# Side-chain swaps in a nanobody against a DUF4440 protein

The target is a bacterial protein containing a DUF4440 domain. Its site combines a largely hydrophobic face, built from strands and a helix, with polar loops at the edges.

Target sequence: MEAIRAAMDHLIDRATNYDIDALQSIYHDDFHTTLVAPDSTVTTFNKQEFIEHFRKQADAGKHQLNTWAEWHDFHILGDTGVSVLTRKHSGMNNQEMKLLCNIEWRFEDGRWQVLREAIFMQPLDS

Starting nanobody (VHH) sequence: EVQLVESGGRLVRTGGSLRLSCAASGRIESSPYIGWFRQAPGKEREVVAAINNRDGSTWHADFVKGRFTISRDNAKNTVYLQMNSLKPEDTAVYYCAAFVDFEGLPLVSYWGQGTQVTVSS

Structure prediction before any mutation:
């Protein structure tokens, strides 16, 4: 329970600072993520593709990503876990987007690793 | 279905100006952004400028600020890219696109076919 919260906090901290080495350890080798745009366009990345995006942003000198998170739920069953949270993105032209995240965790090699992520992107209500 | 058709690309001299047009058909407002990307030979496509479809605000990449201006004519459902003070480095195929930004990664739902801009020395 607190271990997944700590793992999720660690993930947010490392990803928002583009810590590529940490991300290689946090994401399971079989990881993939599904990104759902507001118009329902779906994009899927495997681990290498997803981490390469962060590497490119770090090489370009991009500023820290938004660190805000709101927790909705989490469950642990044996060596598997699920967390549900909302993140914010303040992208170009200062438009804020919500990222509703469902994250599947697996305990393996002595640590919690992210196996799957589904991210639904929504404009913020204004 | 959304369709985007670019026009206006041509050869211009360094220091010159050019305006690109993107005629849109269909419901482009379902995407958070509409804007312009470019792809120089041997390089990846990169976002140049965008309009937020919700509030009409604009964004321009740092490498074009002060030189390029994106605008929209809602009556004609057309997006423009005014390009001034053109440099040889601006030579690229320019694409109109409807997209969302995921933490610096543009996820494009619809692309235009592209229009070539060539800036001679």
């Amino acid at each position: 329970m607190e271990a997944i919260r700590a793992a999720m906090d660690h993930l947010i901290d490392r990803a928002t600072n583009y810590d590529i080495d940490a991300l290689q350890s946090i994401y399971h080798d079989d990881f993939h993520t599904t990104l759902v745009a507001p118009d329902s366009t779906v994009t899927t990345f495997n681990k290498q593709e997803f981490i390469e995006h962060f590497r490119k942003q770090a090489d370009a000198g991009k500023h820290q990503l938004n660190t805000w998170a709101e927790w909705h739920d989490f469950h642990i069953l044996g060596d598997t876990g699920v967390s549900v949270l909302t993140r914010k993105h303040s992208g170009m032209n200062n438009q804020e987007m919500k990222l509703l995240c469902n994250i599947e965790w697996r305990f393996e090699d002595g640590r919690w690793q992210v196996l799957r992520e589904a991210i639904f992107m929504q404009p913020l209500d204004s | 279905e959304v369709q985007l058709v670019e026009s206006g690309g041509r050869l211009v001299r360094t220091g010159g100006s050019l305006r690109l047009s993107c005629a849109a058909s269909g419901r482009i407002e379902s995407s958070p952004y509409i804007g312009w990307f470019r792809q120089a030979p041997g390089k990846e496509r990169e976002v140049v400028a965008a309009i937020n479809n919700r509030d009409g605000s604009t964004w321009h990449a740092d490498f074009v600020k002060g030189r390029f201006t994106i605008s929209r004519d809602n009556a004609k459902n057309t997006v423009y890219l005014q390009m001034n003070s053109l440099k040889p480095e601006d030579t690229a195929v320019y694409y109109c696109a409807a997209f969302v930004d995921f933490e610096g990664l543009p996820l494009v739902s619809y692309w235009g076919q592209g229009t070539q801009v060539t800036v001679s020395s």

Numbering is sequential along each chain and follows no antibody scheme. All structures and outcomes are computational predictions, not laboratory measurements.

In the starting design, the binder's CDR3 loop lies across the hydrophobic face. CDR1 reaches target Pro38 and Asp39, and both CDR1 and CDR2 meet target Met92, Asn93 and Gln95.

## E29F, Y33E and N52S

With E29F, Y33E and N52S, the modelled interface improves over the start. In CDR1, Glu33 keeps the tyrosine's hydrogen bond to target Asn93 but gives up target Met92 and Gln95. In CDR2, Ser52 rests against target Gln95, whose hydrogen bond passes from binder Asn52 to Asp55. Position 29 has no lasting contact either way. The contacts do not readily explain the gain, and all three swaps are carried forward.

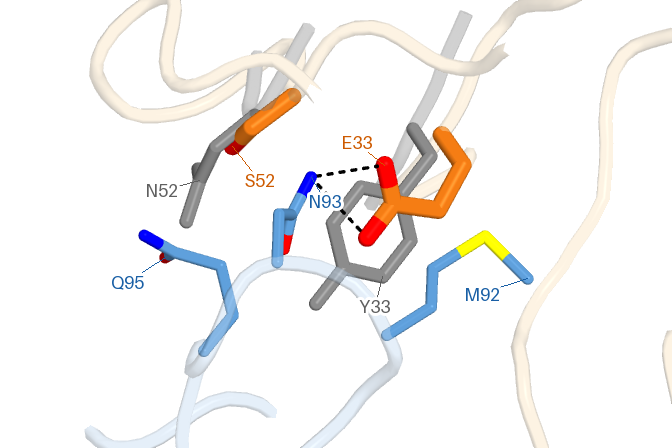
Y33E and N52S near target Met92, Asn93 and Gln95, with old side chains gray, new ones orange and target residues blue. These views use one predicted model apiece and draw its polar contacts as dashes; the discussion ignores those that don't recur across predictions.

## E33N, V100T and E103Y

E33N, V100T and E103Y leave predicted binding about unchanged and are not kept. In CDR3, Tyr103 loses the glutamate's salt bridge to target Arg87 but still lies against target Leu65, His89 and Leu99, suggesting that the charge is dispensable. Thr100 loses touch with target Ala37, while Asn33 adds a hydrogen bond to target Gln95, so gains and losses may also cancel.

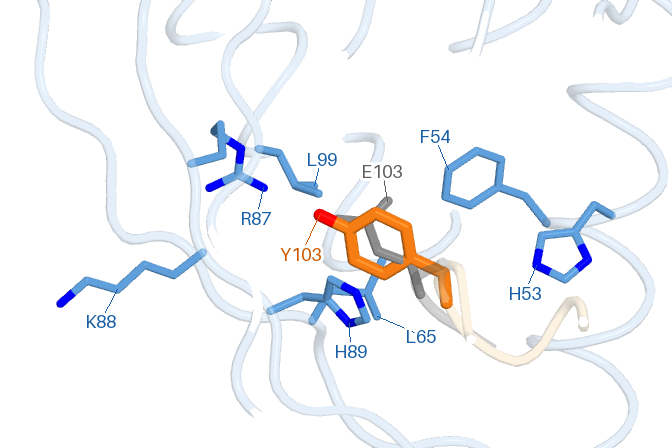
E103Y among target His53, Leu65, Arg87, His89 and Leu99.

## S30P, F102P and L105Y

The mutant carrying S30P, F102P and L105Y severely underperforms in silico and is dropped. It has no reliable placement on the target. Beforehand, binder Phe102 fills a hydrophobic pocket of target Leu35, Phe50, Leu99, Ile119 and Met121, and binder Leu105 leans on target Phe45 and His53. Proline would probably underfill the pocket and constrain CDR3, though the other swaps may contribute.

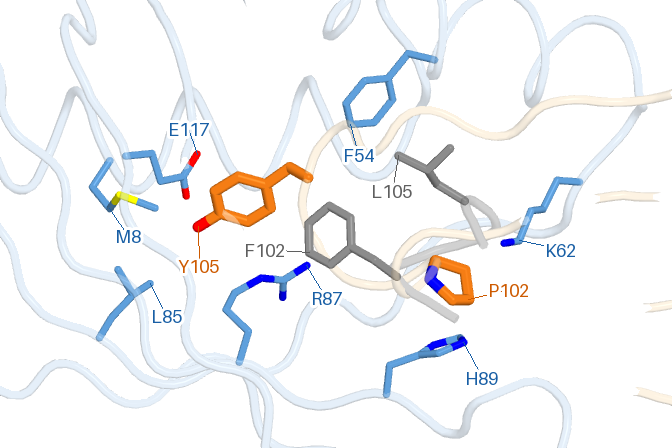
F102P and L105Y with target Phe54, Lys62, Arg87 and His89.

## I51P, D55S, D101A and Y110I

Together, I51P, D55S, D101A and Y110I are computed to be highly unfavorable, and none is retained. Ala101 in CDR3 lacks the aspartate's backbone hydrogen bond to target His89, and Ser55 no longer bonds to target Gln95. The binder shifts, losing CDR1 contacts with target Pro38, Asp39 and Asn93. Pro51 might also distort the base of CDR2.

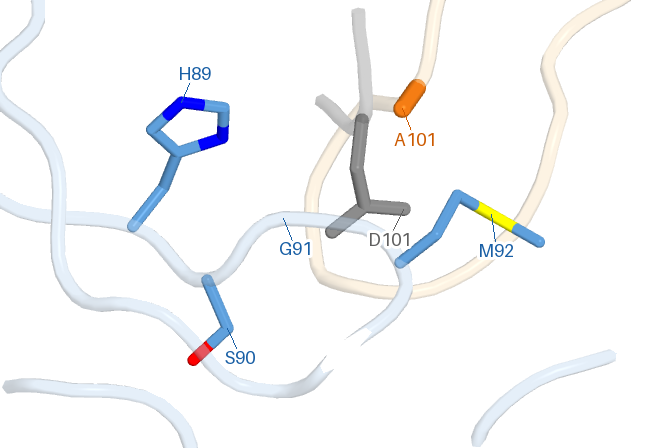
D101A beside target His89, Ser90, Gly91 and Met92.

## S57Q, F102S and E103S

S57Q, F102S and E103S are predicted to weaken binding greatly, so the best design so far stands. The mutant's position is too uncertain to assign contacts. Small, polar serines probably cannot replace Phe102 in the pocket or Glu103 along target Leu65, His89 and Leu99. The effect of changing binder Ser57, next to target Asn93, cannot be separated out.

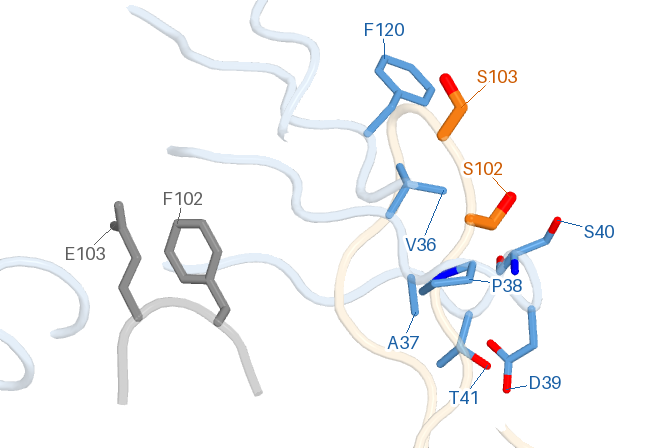
E103S and F102S, overlaid on the earlier design's pose, with target Ala37, Pro38, Asp39 and Phe120.

## S31T, D55I and D101T

The predicted effect of S31T, D55I and D101T is negative, and they are set aside. Each removes a hydrogen bond: from binder position 31 to target Asp39, from 55 to target Gln95, and from the backbone of 101 to target His89. Binder Phe99 also loses its packing against target Met92. New bonds from binder Ser52 and Ser57 apparently do not compensate.

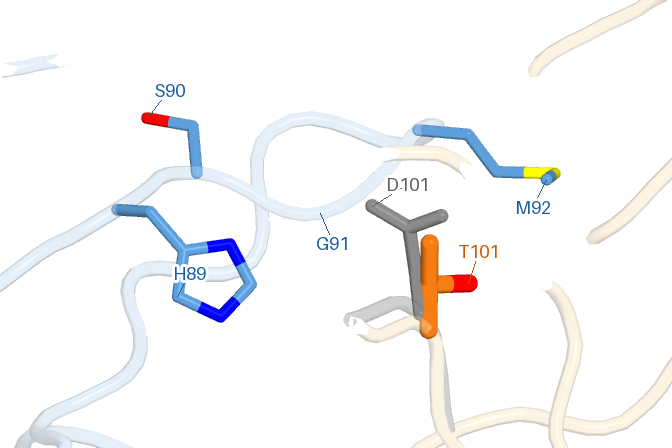
D101T next to target His89, Gly91 and Met92.

## S31K, A50F, W59G and F102I

The modelled interface deteriorates sharply with S31K, A50F, W59G and F102I, which are discarded. No dependable arrangement emerges. In the best design so far, CDR2 residues Ala50 and Trp59 both touch target Met92, so phenylalanine may crowd that methionine while glycine uncovers it. Ile102 remains hydrophobic but lacks the broad ring that occupies the pocket.

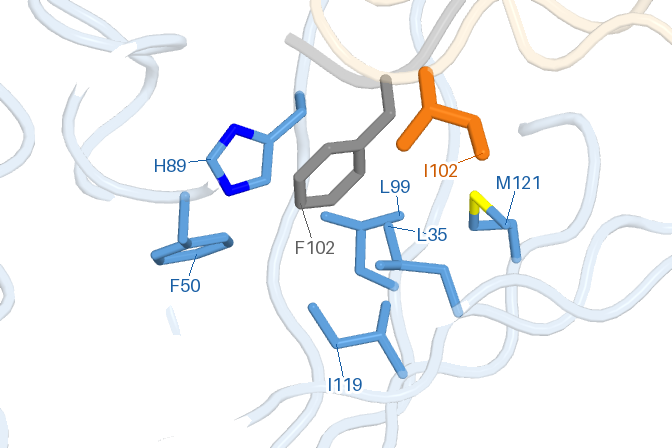
F102I with target Leu35, Phe50, Leu99, Ile119 and Met121.

## S30N, V100L and G104N

S30N, V100L and G104N have a strongly negative predicted effect and go no further. The mutant cannot be placed with confidence, leaving only the old contacts as clues. Binder Val100 sits against target Ala37, Pro38 and Met121, where leucine may fit poorly. Binder Gly104 only grazes target His53 and Gln57, but its flexibility may help CDR3 turn.

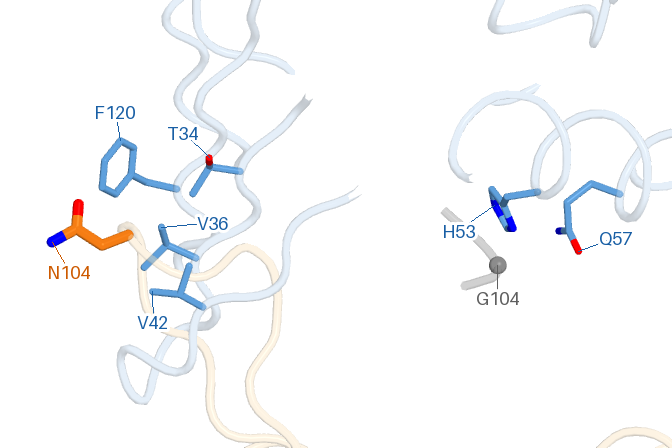
G104N, superimposed on the earlier design's pose, with target Val42, His53 and Gln57.

## S30L, S52N and E103Q

S30L, S52N and E103Q are predicted to strengthen binding, making this mutant the best design so far. Leu30 in CDR1 rests on target Asp39, which the serine hardly reaches, and the restored Asn52 stays against target Gln95. Gln103 retains target Leu65 and His89 but loses the salt bridge, the backbone hydrogen bonds and the contact with target Leu99. The added CDR1 packing may help, although the contacts explain the gain only in part.

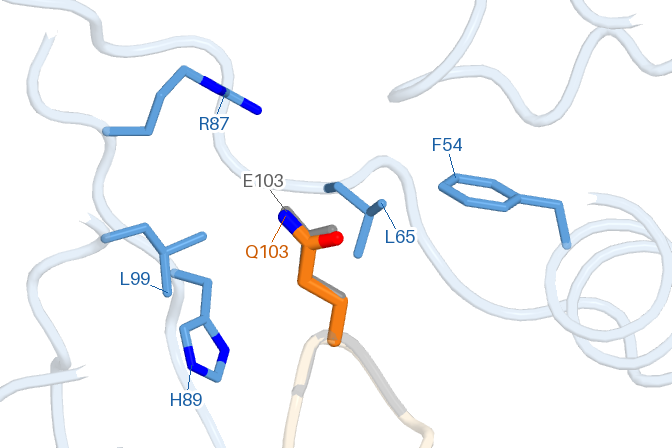
E103Q among target Phe54, Leu65, Arg87, His89 and Leu99.

## P32Y, E33I, W59V and Q103T

Combining P32Y, E33I, W59V and Q103T is computed to be very unfavorable, and the mutant is dropped. Ile33 cannot keep the side-chain hydrogen bond to target Asn93. Tyr32 reaches target Pro123, but its neighbours Leu30 and Ser31 release target Asp39, perhaps because the larger residue displaces CDR1. The loss comes despite new hydrogen bonds from Thr103 to target His53 and His89.

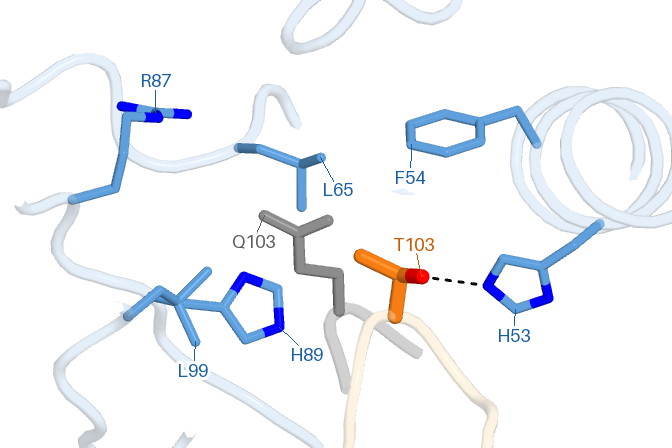
Q103T near target His53, Leu65, Arg87 and His89.

## E33N, N52S, R54K and Q103W

With E33N, N52S, R54K and Q103W, the binder underperforms in silico, so the swaps are not adopted. Trp103 spreads farther than glutamine, adding target Phe54, Arg87 and Leu99. CDR2, however, loosens: Lys54 loses the arginine's hydrogen bond to target Gln95 and its contact with target Pro123, and binder Ser52 and Asp55 largely let go of that glutamine. These losses may outweigh the extra packing.

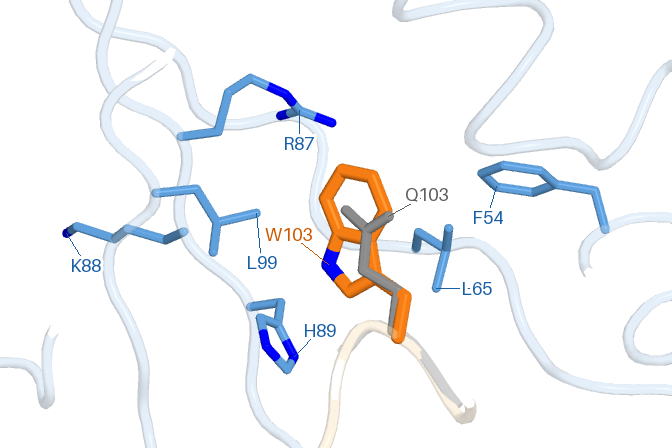
Q103W with target Phe54, Leu65, Arg87, His89 and Leu99.

## R54Y, F102Y, G104N and L107F

R54Y, F102Y, G104N and L107F make the modelled interface deteriorate markedly and are not kept. Tyr102 brings a hydroxyl into the hydrophobic pocket and loses target Met121. Phe107 trades target Leu35 and Met121 for Phe50 and His53, while binder Leu105 leaves target Phe45, which suggests crowding in CDR3. In CDR2, Tyr54 lies against target Pro38 and Pro123.

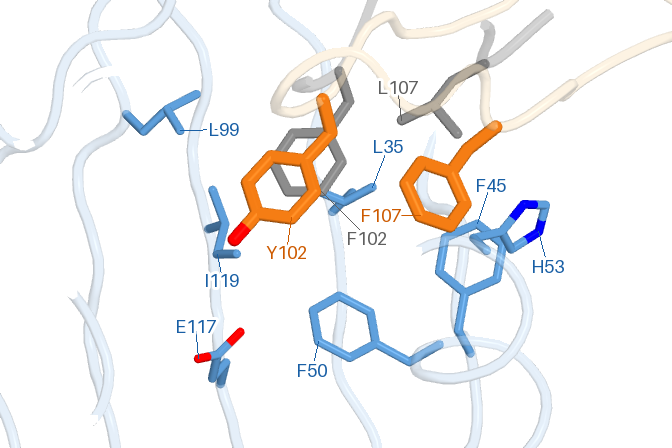
F102Y and L107F among target Leu35, Phe45, Phe50, His53 and Ile119.

## P32F, F102H and L105W

A large weakening of binding is predicted for P32F, F102H and L105W, leaving the best design so far in place. The new contacts cannot be assigned reliably. His102 is aromatic but smaller and more polar than phenylalanine, and probably suits the pocket less well. Phe32 and Trp105 add bulk where compact residues had met target Pro38 and Phe45, respectively.

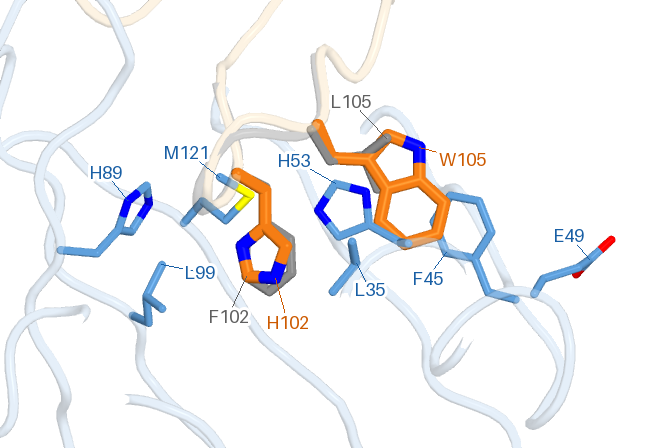
F102H and L105W with target Leu35, Phe45, His53 and Met121.

## I28T, F29E and E33N

The predicted effect of I28T, F29E and E33N is roughly neutral, and none is carried forward. CDR1 positions 28 and 29 make no persistent contact before or after, which may explain their tolerance of polar residues. Asn33 moves its hydrogen bond from target Asn93 to Gln95. That glutamine also gains the backbone of binder Pro32 as a partner and loses binder Asp55.

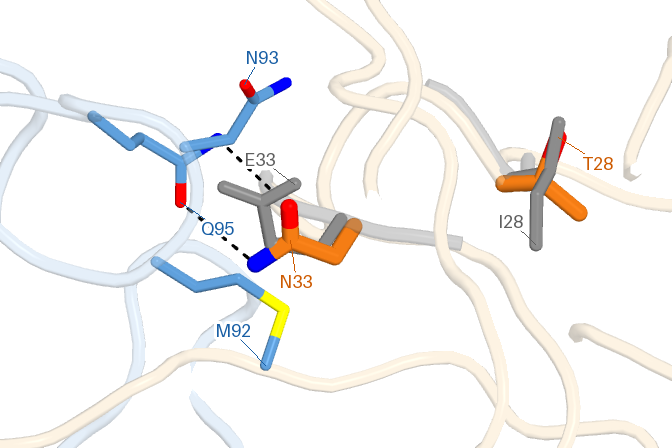
E33N and I28T, shown with target Met92, Asn93 and Gln95.

## I28T, S57N and P106L

The I28T, S57N and P106L mutant performs about level with the best design so far in silico and does not replace it. Asn57 settles against target Asn93 with a backbone hydrogen bond, where serine only brushes it. Leu106 in CDR3 reaches target Met92, unlike the proline. Binder Asp55 loses its bond to target Gln95 as binder Asn52 gains one. The added contacts bring no clear benefit.

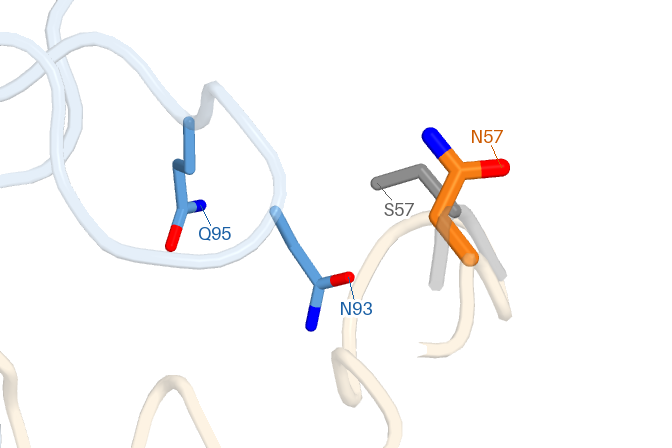
S57N beside target Asn93 and Gln95.

## L30N, P32M and D101Y

L30N, P32M and D101Y are computed to be strongly unfavorable and are discarded. The mutant finds no well-defined position. Binder Asp101 had fitted closely against the target, bonding to His89 and the backbone of Met92, and tyrosine may be too large there. The CDR1 swaps also replace residues that touch target Asp39 and Pro38.

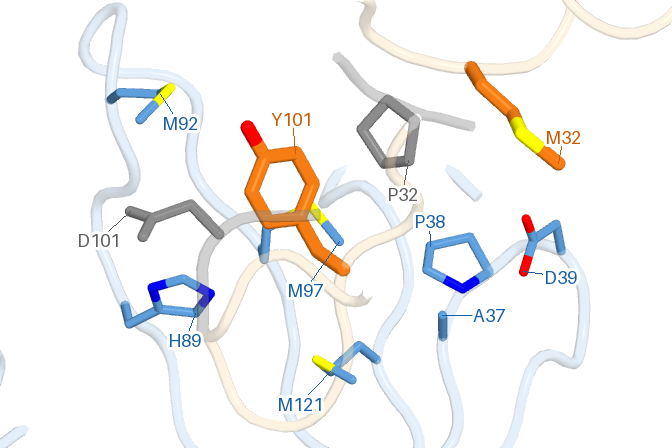
D101Y and P32M, placed on the earlier design's pose, with target Pro38, Asp39, His89 and Met92.

## E33T, L105F and S109P

With E33T, L105F and S109P, the modelled interface deteriorates greatly, and the mutant is set aside. Phe105 leaves target Phe45 for a stretch running from target His53 to Lys62. Pro109 in CDR3 lacks the serine's hydrogen bonds to target Asp39 and Thr41, and Thr33 loses target Asn93. The binder shifts and CDR1 releases target Pro38 and Asp39, suggesting that this edge helps to orient it.

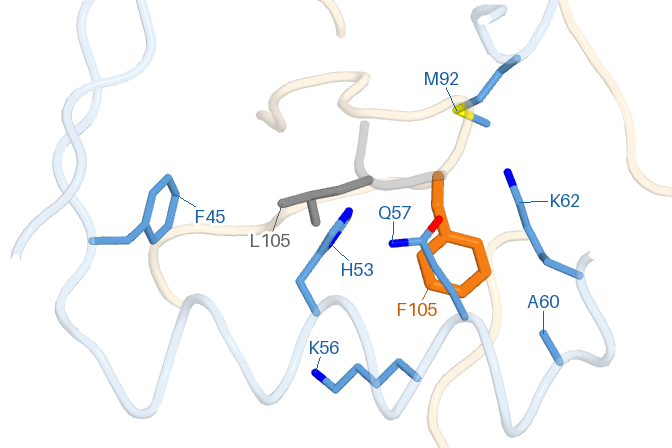
L105F with target Phe45, His53, Lys56, Gln57, Ala60 and Lys62.

## E33N, R54Y, S57N and P106L

The E33N, R54Y, S57N and P106L mutant outperforms the best design so far in silico, and all four swaps are kept. Tyr54 gives up the arginine's hydrogen bond and lies against target Gln95 and Pro123. Binder Asn33, Asn52 and the Pro32 backbone now bond to that glutamine, while binder Asp55 lets go. The Asn57 backbone bonds to target Asn93, and binder Leu106 has no stable contact. The other three swaps appear in neutral mutants, which points to R54Y or the combination, but no mutant isolates it.

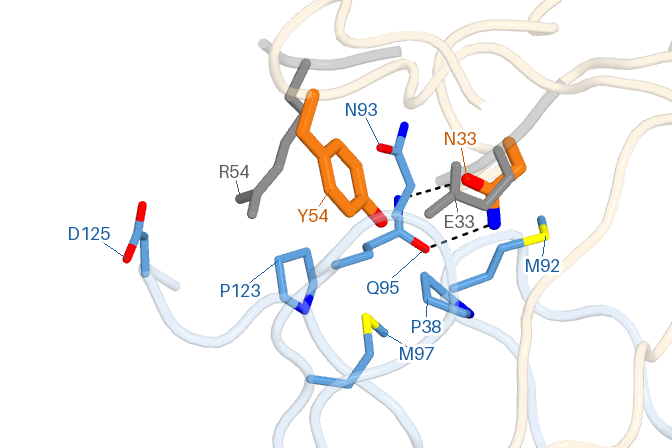
R54Y and E33N near target Pro38, Asn93, Gln95 and Pro123.

## The resulting design and what the target favors

This last mutant is the overall best, with a confidently modelled interface and far stronger predicted binding than the start. It carries E29F, S30L, Y33N, R54Y, S57N, E103Q and P106L.

Final sequence: EVQLVESGGRLVRTGGSLRLSCAASGRIFLSPNIGWFRQAPGKEREVVAAINNYDGNTWHADFVKGRFTISRDNAKNTVYLQMNSLKPEDTAVYYCAAFVDFQGLLLVSYWGQGTQVTVSS

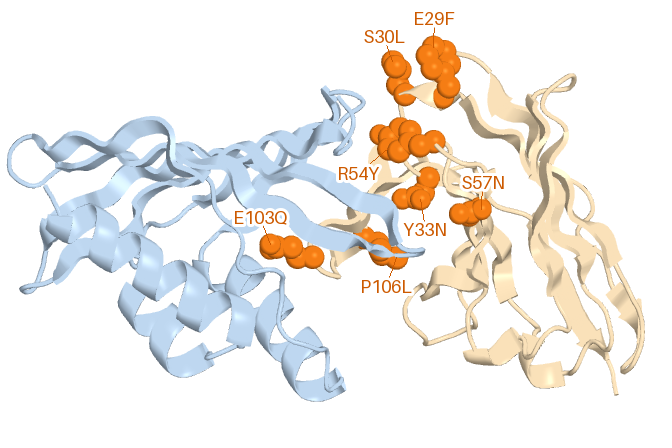
The whole final complex, with the target pale blue, the binder pale orange and side chains that differ from the start as orange spheres.

Because the swaps come in groups, preferences at single positions are inferences. The predictions favor a CDR3 with Phe102 in the hydrophobic pocket, flanked by the moderately sized aliphatic Val100, Leu105 and Leu107. Binder Asp101, Phe99 and Trp59 hold the target around Met92. Binder position 103 needs no negative charge, and glutamine keeps its contact with target Leu65 and His89.

At the edges, the predictions favor the small hydroxyl side chains of binder Ser31 and Ser109 at target Asp39, and binder Pro32 against target Pro38. Around target Gln95, they favor neutral amides at binder positions 33 and 52 together with tyrosine at 54.

They argue against replacing binder Phe102, even with another ring, or changing Asp101 or Gly104. Aromatic residues at 105, bulky ones at 32 and small ones at 59 likewise occur only in mutants predicted to bind much more weakly.